# Editing a minibinder against endoribonuclease YbeY

The binder covered a face of YbeY, an endoribonuclease from Acidobacteriota, where exposed strands meet a helix and several charged loops. Structures and binding changes alike were computed by a model that judges predicted interfaces, and nothing was measured.

Target sequence: MGRRSGRVIALETTLLNRQRKVAIDRTALERFLGRLTRHVPPGTANAWSVCLVSDRRIRQLNREFRCTDRVTDVLSFSGDGEPDPDGNLYLGDVVISASSAKREAGLHGHSLRKELQTLVLHGYLHLLGYDHETDDGCMMRLQRRLQRELIDAGAEQ

Starting binder, 86 residues: MTEKERKIKERLKELLERKGLTLEDFKEEVRKIAEEYGVKAGYFSMVVPEKDESLLRLGEENENLEVTPLKDGKVRVSLFRLEEDE

Computed backbone of the complex, before any changes:
């Protein structure tokens, strides 16, 4: 956003939609990605991606890597911490099943938009190094706060 | 990142920089890398120049490979698995 910080200017957030079964409001989700990274900057990283996939694809990835978030159908693949030759650091990939998100939205009484934003938030915190399995509840407290600030209420207007 | 992972990443980068890379060539070379280093699964992400359309086509054809166009004539390639199933 700003021209005064090279890290902010260089931040590349990519949204890929690799499934066609569920209609996606791309603009709303991209706007959320911007709000999220401005609110919780990715530190020294200057790129990351969110990829929307099918149930088949995420089950395949989950089986192969066993890097499951057993709460949701989201997977996070952290970058290796090594800059590319241009000095850019890649935070990683967040992979989400759009169909699973739609089912969970229905079960929770949420819109698909809110469910996708929640899954993105969760995956992003994992890319930042939070781990709700080992951190004394720190990640979940942070996630709940950010959900209130960025997802649940007037932040969406 | 371990030294082994760094060497694998450099080998993958060299492979992905080839012009006219086919799915069969890619699968064979990745199999060789996996065998040489004794690694079955791994996540690797890197930026390479977009030399022709072969990488984008490869990403569409191979579920273990995501290819994302970037600004300035580059692509990001994310590989989610080195070893092919038997």
């Amino acid at each position: 956003m700003g021209r005064r910080s090279g890290r902010v200017i260089a931040l590349e957030t990519t949204l890929l939609n690799r499934q066609r079964k569920v209609a996606i409001d791309r603009t709303a989700l991209e706007r959320f990605l911007g709000r999220l990274t401005r609110h919780v900057p990715p530190g020294t990283a200057n790129a990351w991606s969110v990829c929307l996939v099918s149930d088949r694809r995420i089950r395949q990835l989950n089986r192969e890597f066993r890097c499951t978030d057993r709460v949701t159908d989201v997977l996070s693949f952290s970058g290796d911490g090594e800059p590319d030759p241009d000095g850019n650091l890649y935070l990683g990939d967040v992979v989400i099943s759009a169909s699973s998100a739609k089912r969970e939205a229905g079960l929770h009484g949420h819109s698909l938009r809110k469910e996708l934003q929640t899954l993105v938030l969760h995956g992003y915190l994992h890319l930042l190094g939070y781990d709700h399995e080992t951190d004394d509840g720190c990640m979940m407290r942070l996630q709940r706060r950010l959900q209130r600030e960025l997802i649940d209420a007037g932040a969406e207007q | 990142m371990t030294e082994k992972e760094r060497k694998i990443k450099e080998r993958l980068k060299e492979l992905l920089e080839r012009k006219g890379l086919t799915l069969e060539d890619f699968k064979e070379e990745v199999r060789k890398i996996a065998e040489e280093y004794g690694v079955k699964a791994g996540y690797f992400s890197m930026v390479v120049p977009e030399k022709d359309e072969s990488l984008l086509r490869l990403g569409e054809e191979n579920e273990n490979l995501e290819v994302t166009p970037l600004k300035d004539g580059k692509v990001r390639v994310s590989l989610f698995r080195l070893e092919e199933d038997e």

Each candidate was made from the running best and compared with it. All edits were to the binder.

## R81T + E83L

Binder Arg81, on strand 3, lay against target Glu64 and formed a salt bridge with it, while loop residue Glu83 had no steady contact. The candidate scored below the starting design and was dropped. It could not be placed on the target with confidence, and neither edit could be blamed individually.

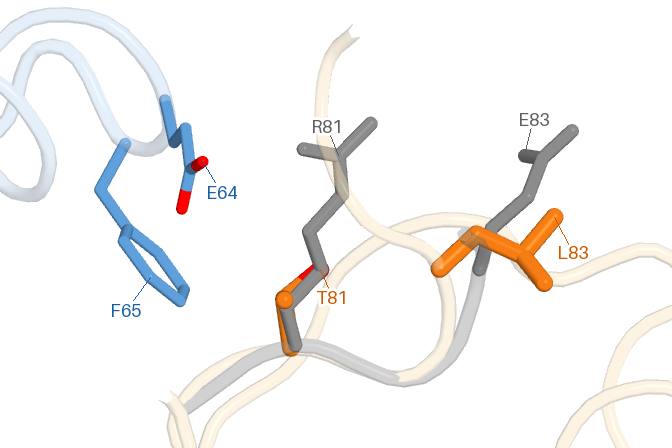
R81T + E83L overlaid on the earlier pose near target Glu64 and Phe65, with old side chains gray, new ones orange and target residues blue. Each close-up shows one of several predicted models, with close polar atoms joined by dashes; a bond that most other predictions lack is treated as absent in the text.

## K71R

On strand 2, binder Lys71 only grazed target Glu12. Predicted affinity was lower with arginine, so lysine stayed. No reliable pose emerged, a result that such a marginal contact and an unchanged charge did not explain.

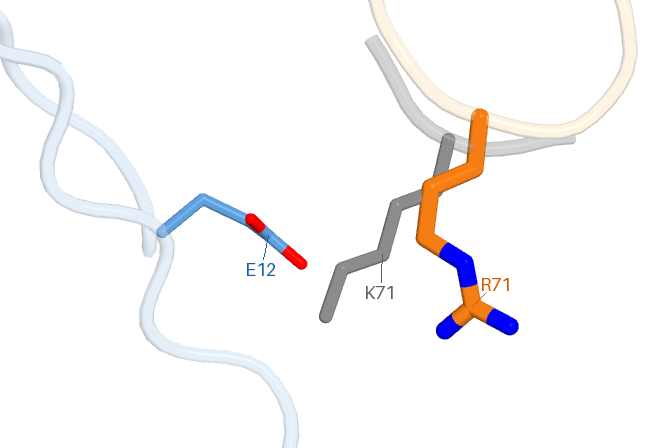
K71R overlaid on the earlier pose beside target Glu12.

## E60F

Binder Glu60, in helix 3, had no lasting contact with the target. This candidate scored far below the running best and was discarded. Its placement was uncertain. A bulky aromatic ring may have disturbed the neighboring Gly59, whose backbone hydrogen-bonded to target Arg18.

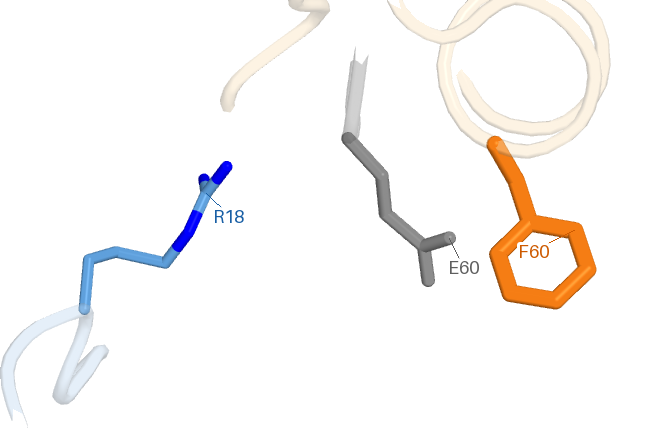
E60F overlaid on the earlier pose near target Arg18.

## E53D + E66M

Binder Glu53 sat in a loop without steady contacts, and Glu66, on strand 2, rested against target Arg18 in a salt bridge. Predicted affinity was higher, and both edits were carried forward.

Asp53 still made no steady contact, but Met66 packed against target Cys51. Binder Glu63 gained packing with target Arg57, while Thr68 lost it with target Leu16. Flexible, nonpolar methionine probably suited this patch of strand better than a carboxylate, although it was not tested alone.

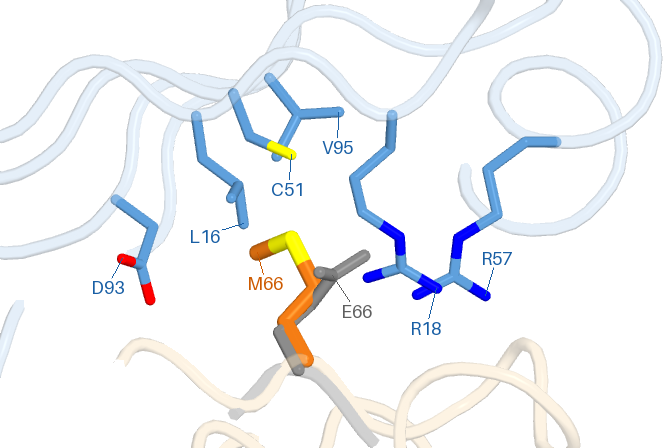
E66M among target Leu16, Arg18, Cys51 and Arg57.

## R6Y + Y43L

In helix 1, binder Arg6 formed a salt bridge with target Glu82. Tyr43, on strand 1, packed against target Phe77 and Asp93 and hydrogen-bonded to the latter. The pair was rejected with much lower predicted affinity. No trustworthy pose remained. Tyrosine lacks arginine's charge and leucine lacks tyrosine's ring and hydroxyl, so either loss could have mattered.

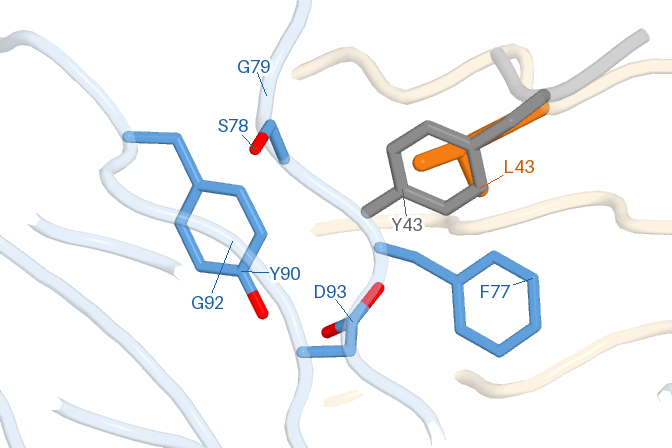
Y43L near target Phe77, Ser78 and Asp93.

## K19E + F80L

Binder Lys19 was a loop residue with no steady contact, whereas Phe80, on strand 3, packed against target Leu61, Phe77 and Val95. The candidate scored about level with the running best and was not adopted. Glu19 made no steady contact either, and Leu80 kept Leu61 and Phe77 but lost Val95. A smaller hydrophobic side chain apparently covered enough of the patch.

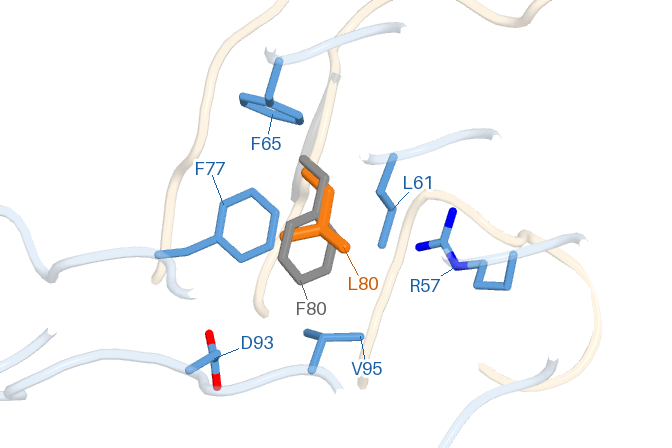
F80L facing target Leu61, Phe77 and Val95.

## K13D + D85M

Binder Lys13, in helix 1, brushed target Pro85. Loop residue Asp85 packed against and hydrogen-bonded to target Gln60 and formed a salt bridge with Arg63, though it also lay near the like-charged Glu64. Predicted affinity fell sharply, and the running best stood. The binding mode became uncertain. Methionine could not replace those polar bonds, but the charge reversal at position 13 may also have contributed.

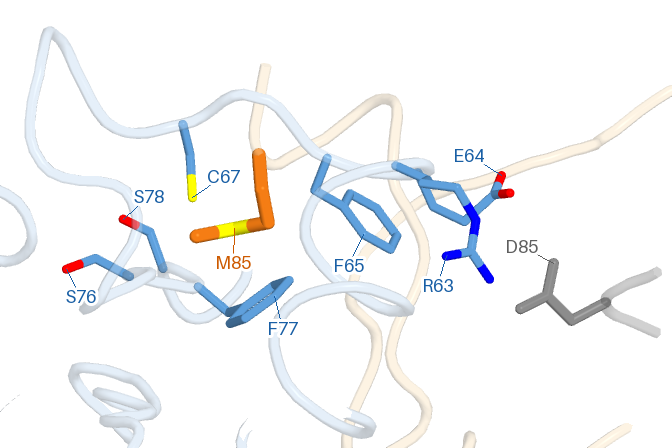
D85M overlaid on the earlier pose near target Arg63, Glu64 and Phe65.

## Y43R

Binder Tyr43 lay against target Phe77 and Asp93, with a hydrogen bond to the aspartate. Arginine scored far below tyrosine and was not kept. The model found no convincing pose, even though arginine could in principle pair with Asp93. This single edit suggested that the site needed tyrosine's combination of a flat ring and a hydroxyl.

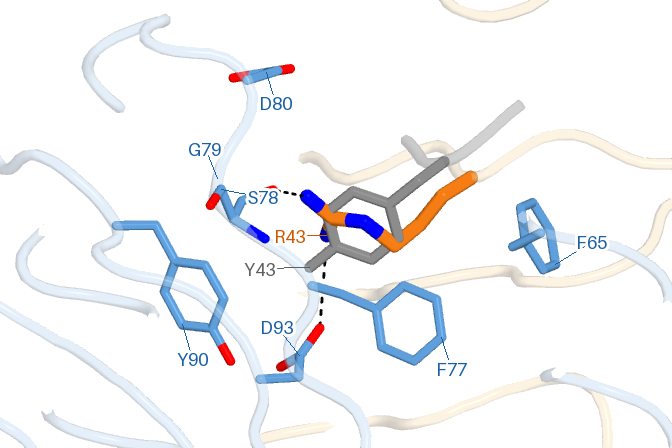
Y43R near target Phe65, Phe77 and Asp93.

## R76K + S78G

Both binder residues lay on strand 3, where Arg76 packed against target Tyr90 and Ser78 hydrogen-bonded to target Asp93. With predicted affinity far lower, the candidate was set aside. Its position on the target was unresolved. Lysine lacks the flat guanidinium group that can stack on a ring, and glycine removes the hydroxyl and tends to loosen strands, so both were plausible causes.

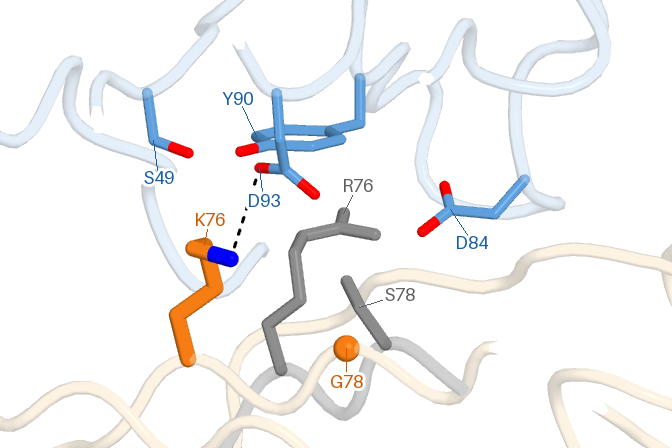
R76K + S78G beside target Asp84, Tyr90 and Asp93.

## D72N + S78R

Binder Asp72, in a loop, had no steady partner, and Ser78 made its hydrogen bond to target Asp93. This candidate scored above the running best and replaced it.

Asn72 gained no steady contact. Arg78 packed against target Tyr90 and Asp93, hydrogen-bonding to the first and forming a salt bridge with the second, while binder Asp85 lost its salt bridge to target Arg63. Arginine's reach and charge likely drove the gain, though removing the charge at position 72 could have helped.

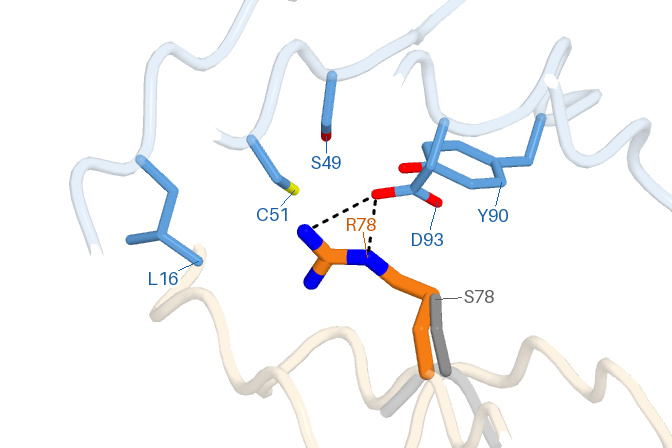
S78R with target Tyr90 and Asp93.

## T68I + R76W

Binder Thr68, on strand 2, touched target Thr14, and Arg76 rested on target Tyr90. Predicted affinity was much lower, and neither edit was retained. The complex could not be modelled confidently. Tryptophan's bulk and lack of charge may have fitted poorly beside Tyr90, but isoleucine's effect could not be separated out.

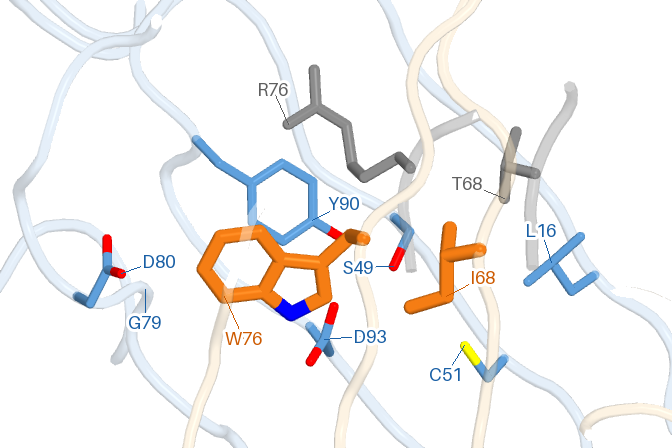
T68I + R76W near target Leu16, Tyr90 and Asp93.

## R81T

Binder Arg81 now packed against target Gln60 and Glu64 and formed a salt bridge with Glu64, but also sat close to the positive Arg57. Threonine raised predicted affinity, making this the running best.

Thr81 had no steady contact itself. Instead, binder Phe80 gained target Phe65 while losing Asp93 and Val95, and Leu82 settled against target Glu64 and Phe65. The shorter, neutral residue probably relieved repulsion and let its neighbors approach the helix. The earlier loss with R81T + E83L may therefore have reflected E83L or the different background.

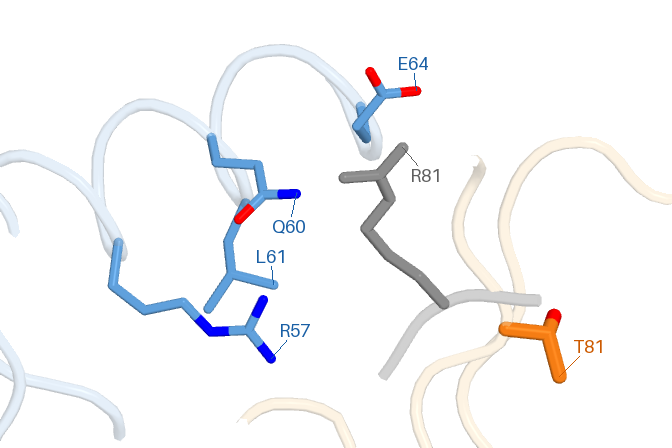
R81T near target Arg57, Gln60, Leu61 and Glu64.

## M1Q + E63I

Binder Met1 touched target Asp80. Loop residue Glu63 formed salt bridges with target Arg56 and Arg57, and met Arg57 through packing and a backbone hydrogen bond as well. The candidate scored well below the running best, a large loss, and was dropped.

The pose shifted, and neither new residue held a steady contact. Binder Ala41 left target Glu64 and Phe65, and Gly59 lost its backbone bond to target Arg18. Removing the acid that paired with the arginines was the likelier cause, although M1Q came with it.

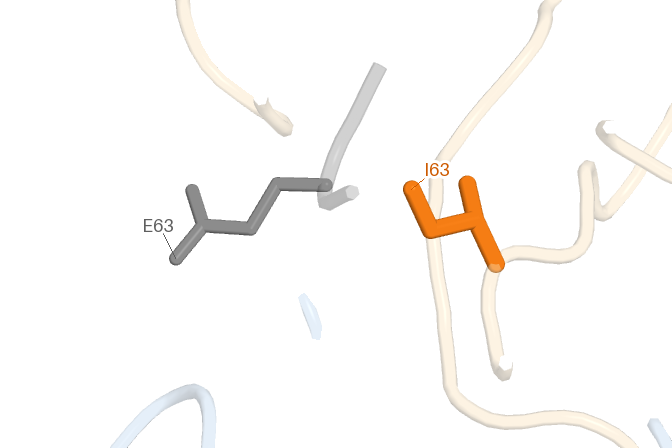
E63I with the old binder overlaid on the new pose and no target residue close enough to draw.

## A41P + D85A

Of these two binder loop residues, Ala41 packed against target Glu64 and Phe65, and Asp85 had regained its salt bridge with target Arg63. Predicted affinity came out lower, leaving the running best unchanged.

Neither replacement kept a steady contact. Binder Leu65 lost a backbone bond to target Arg18, and Leu82 lost target Phe65. Phe80 regained target Val95, but binder Glu83 came close to the like-charged Glu64. Proline may have reshaped its loop, and alanine could not pair with Arg63.

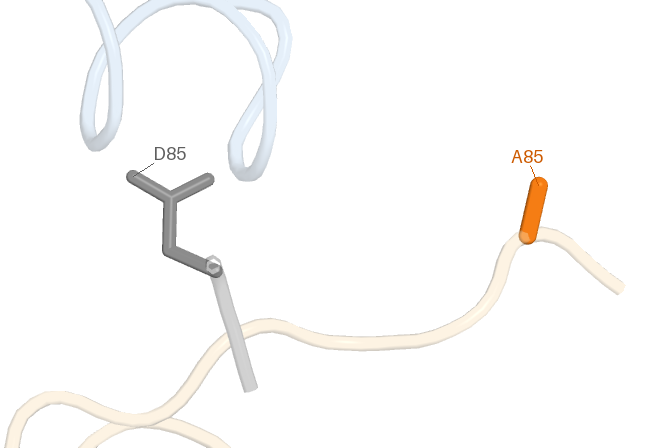
D85A with the old binder overlaid on the new pose and no target residue within drawing range.

## M66F + L82F

Binder Met66 packed against target Leu16 and Cys51, and loop residue Leu82 against target Glu64 and Phe65. Predicted affinity was essentially unchanged, and the edits were not taken up. Phe66 kept the same partners, while Phe82 added target Leu61. Both sites seemed to accept larger hydrophobic groups, with no net benefit from the pair.

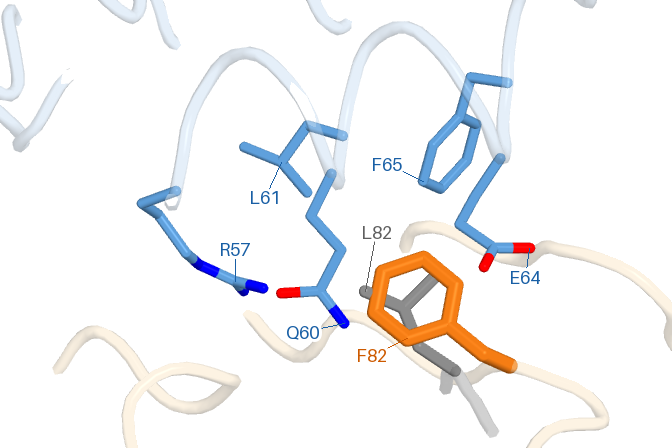
L82F beside target Leu61, Glu64 and Phe65.

## The final design

The best design carried E53D + E66M + D72N + S78R + R81T. It had a confidently modelled interface and far higher predicted affinity than the start.

Final sequence: MTEKERKIKERLKELLERKGLTLEDFKEEVRKIAEEYGVKAGYFSMVVPEKDDSLLRLGEENENLMVTPLKNGKVRVRLFTLEEDE

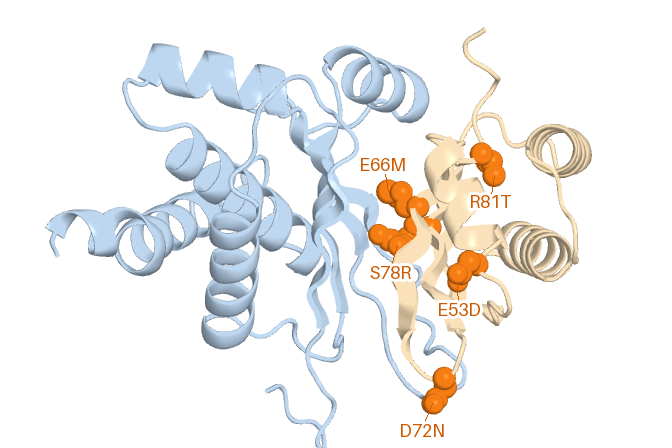
The whole final complex, with the target pale blue, the binder pale orange and side chains that differ from the start as orange spheres.

## What the target wanted from a binder

The predictions favored hydrophobic side chains at binder position 66, against target Leu16 and Cys51, and at 80 and 82, against the patch around target Leu61 and Phe65. Exact size seemed flexible there. Beside them, threonine at 81 was preferred to an arginine near target Arg57.

Target Phe77, Tyr90 and Asp93 were best served by binder Tyr43, Arg76 and Arg78. Acids at binder positions 63 and 85 matched the arginines of the target helix, and binder Ala41 fitted against target Phe65. The evidence for positions 41, 63, 76, 78 and 85 came only from paired edits.

The predictions argued against replacing Tyr43, removing those acids or exchanging Arg76. They also disfavored phenylalanine at 60 and arginine at 71, so positions with little target contact were not necessarily free to change.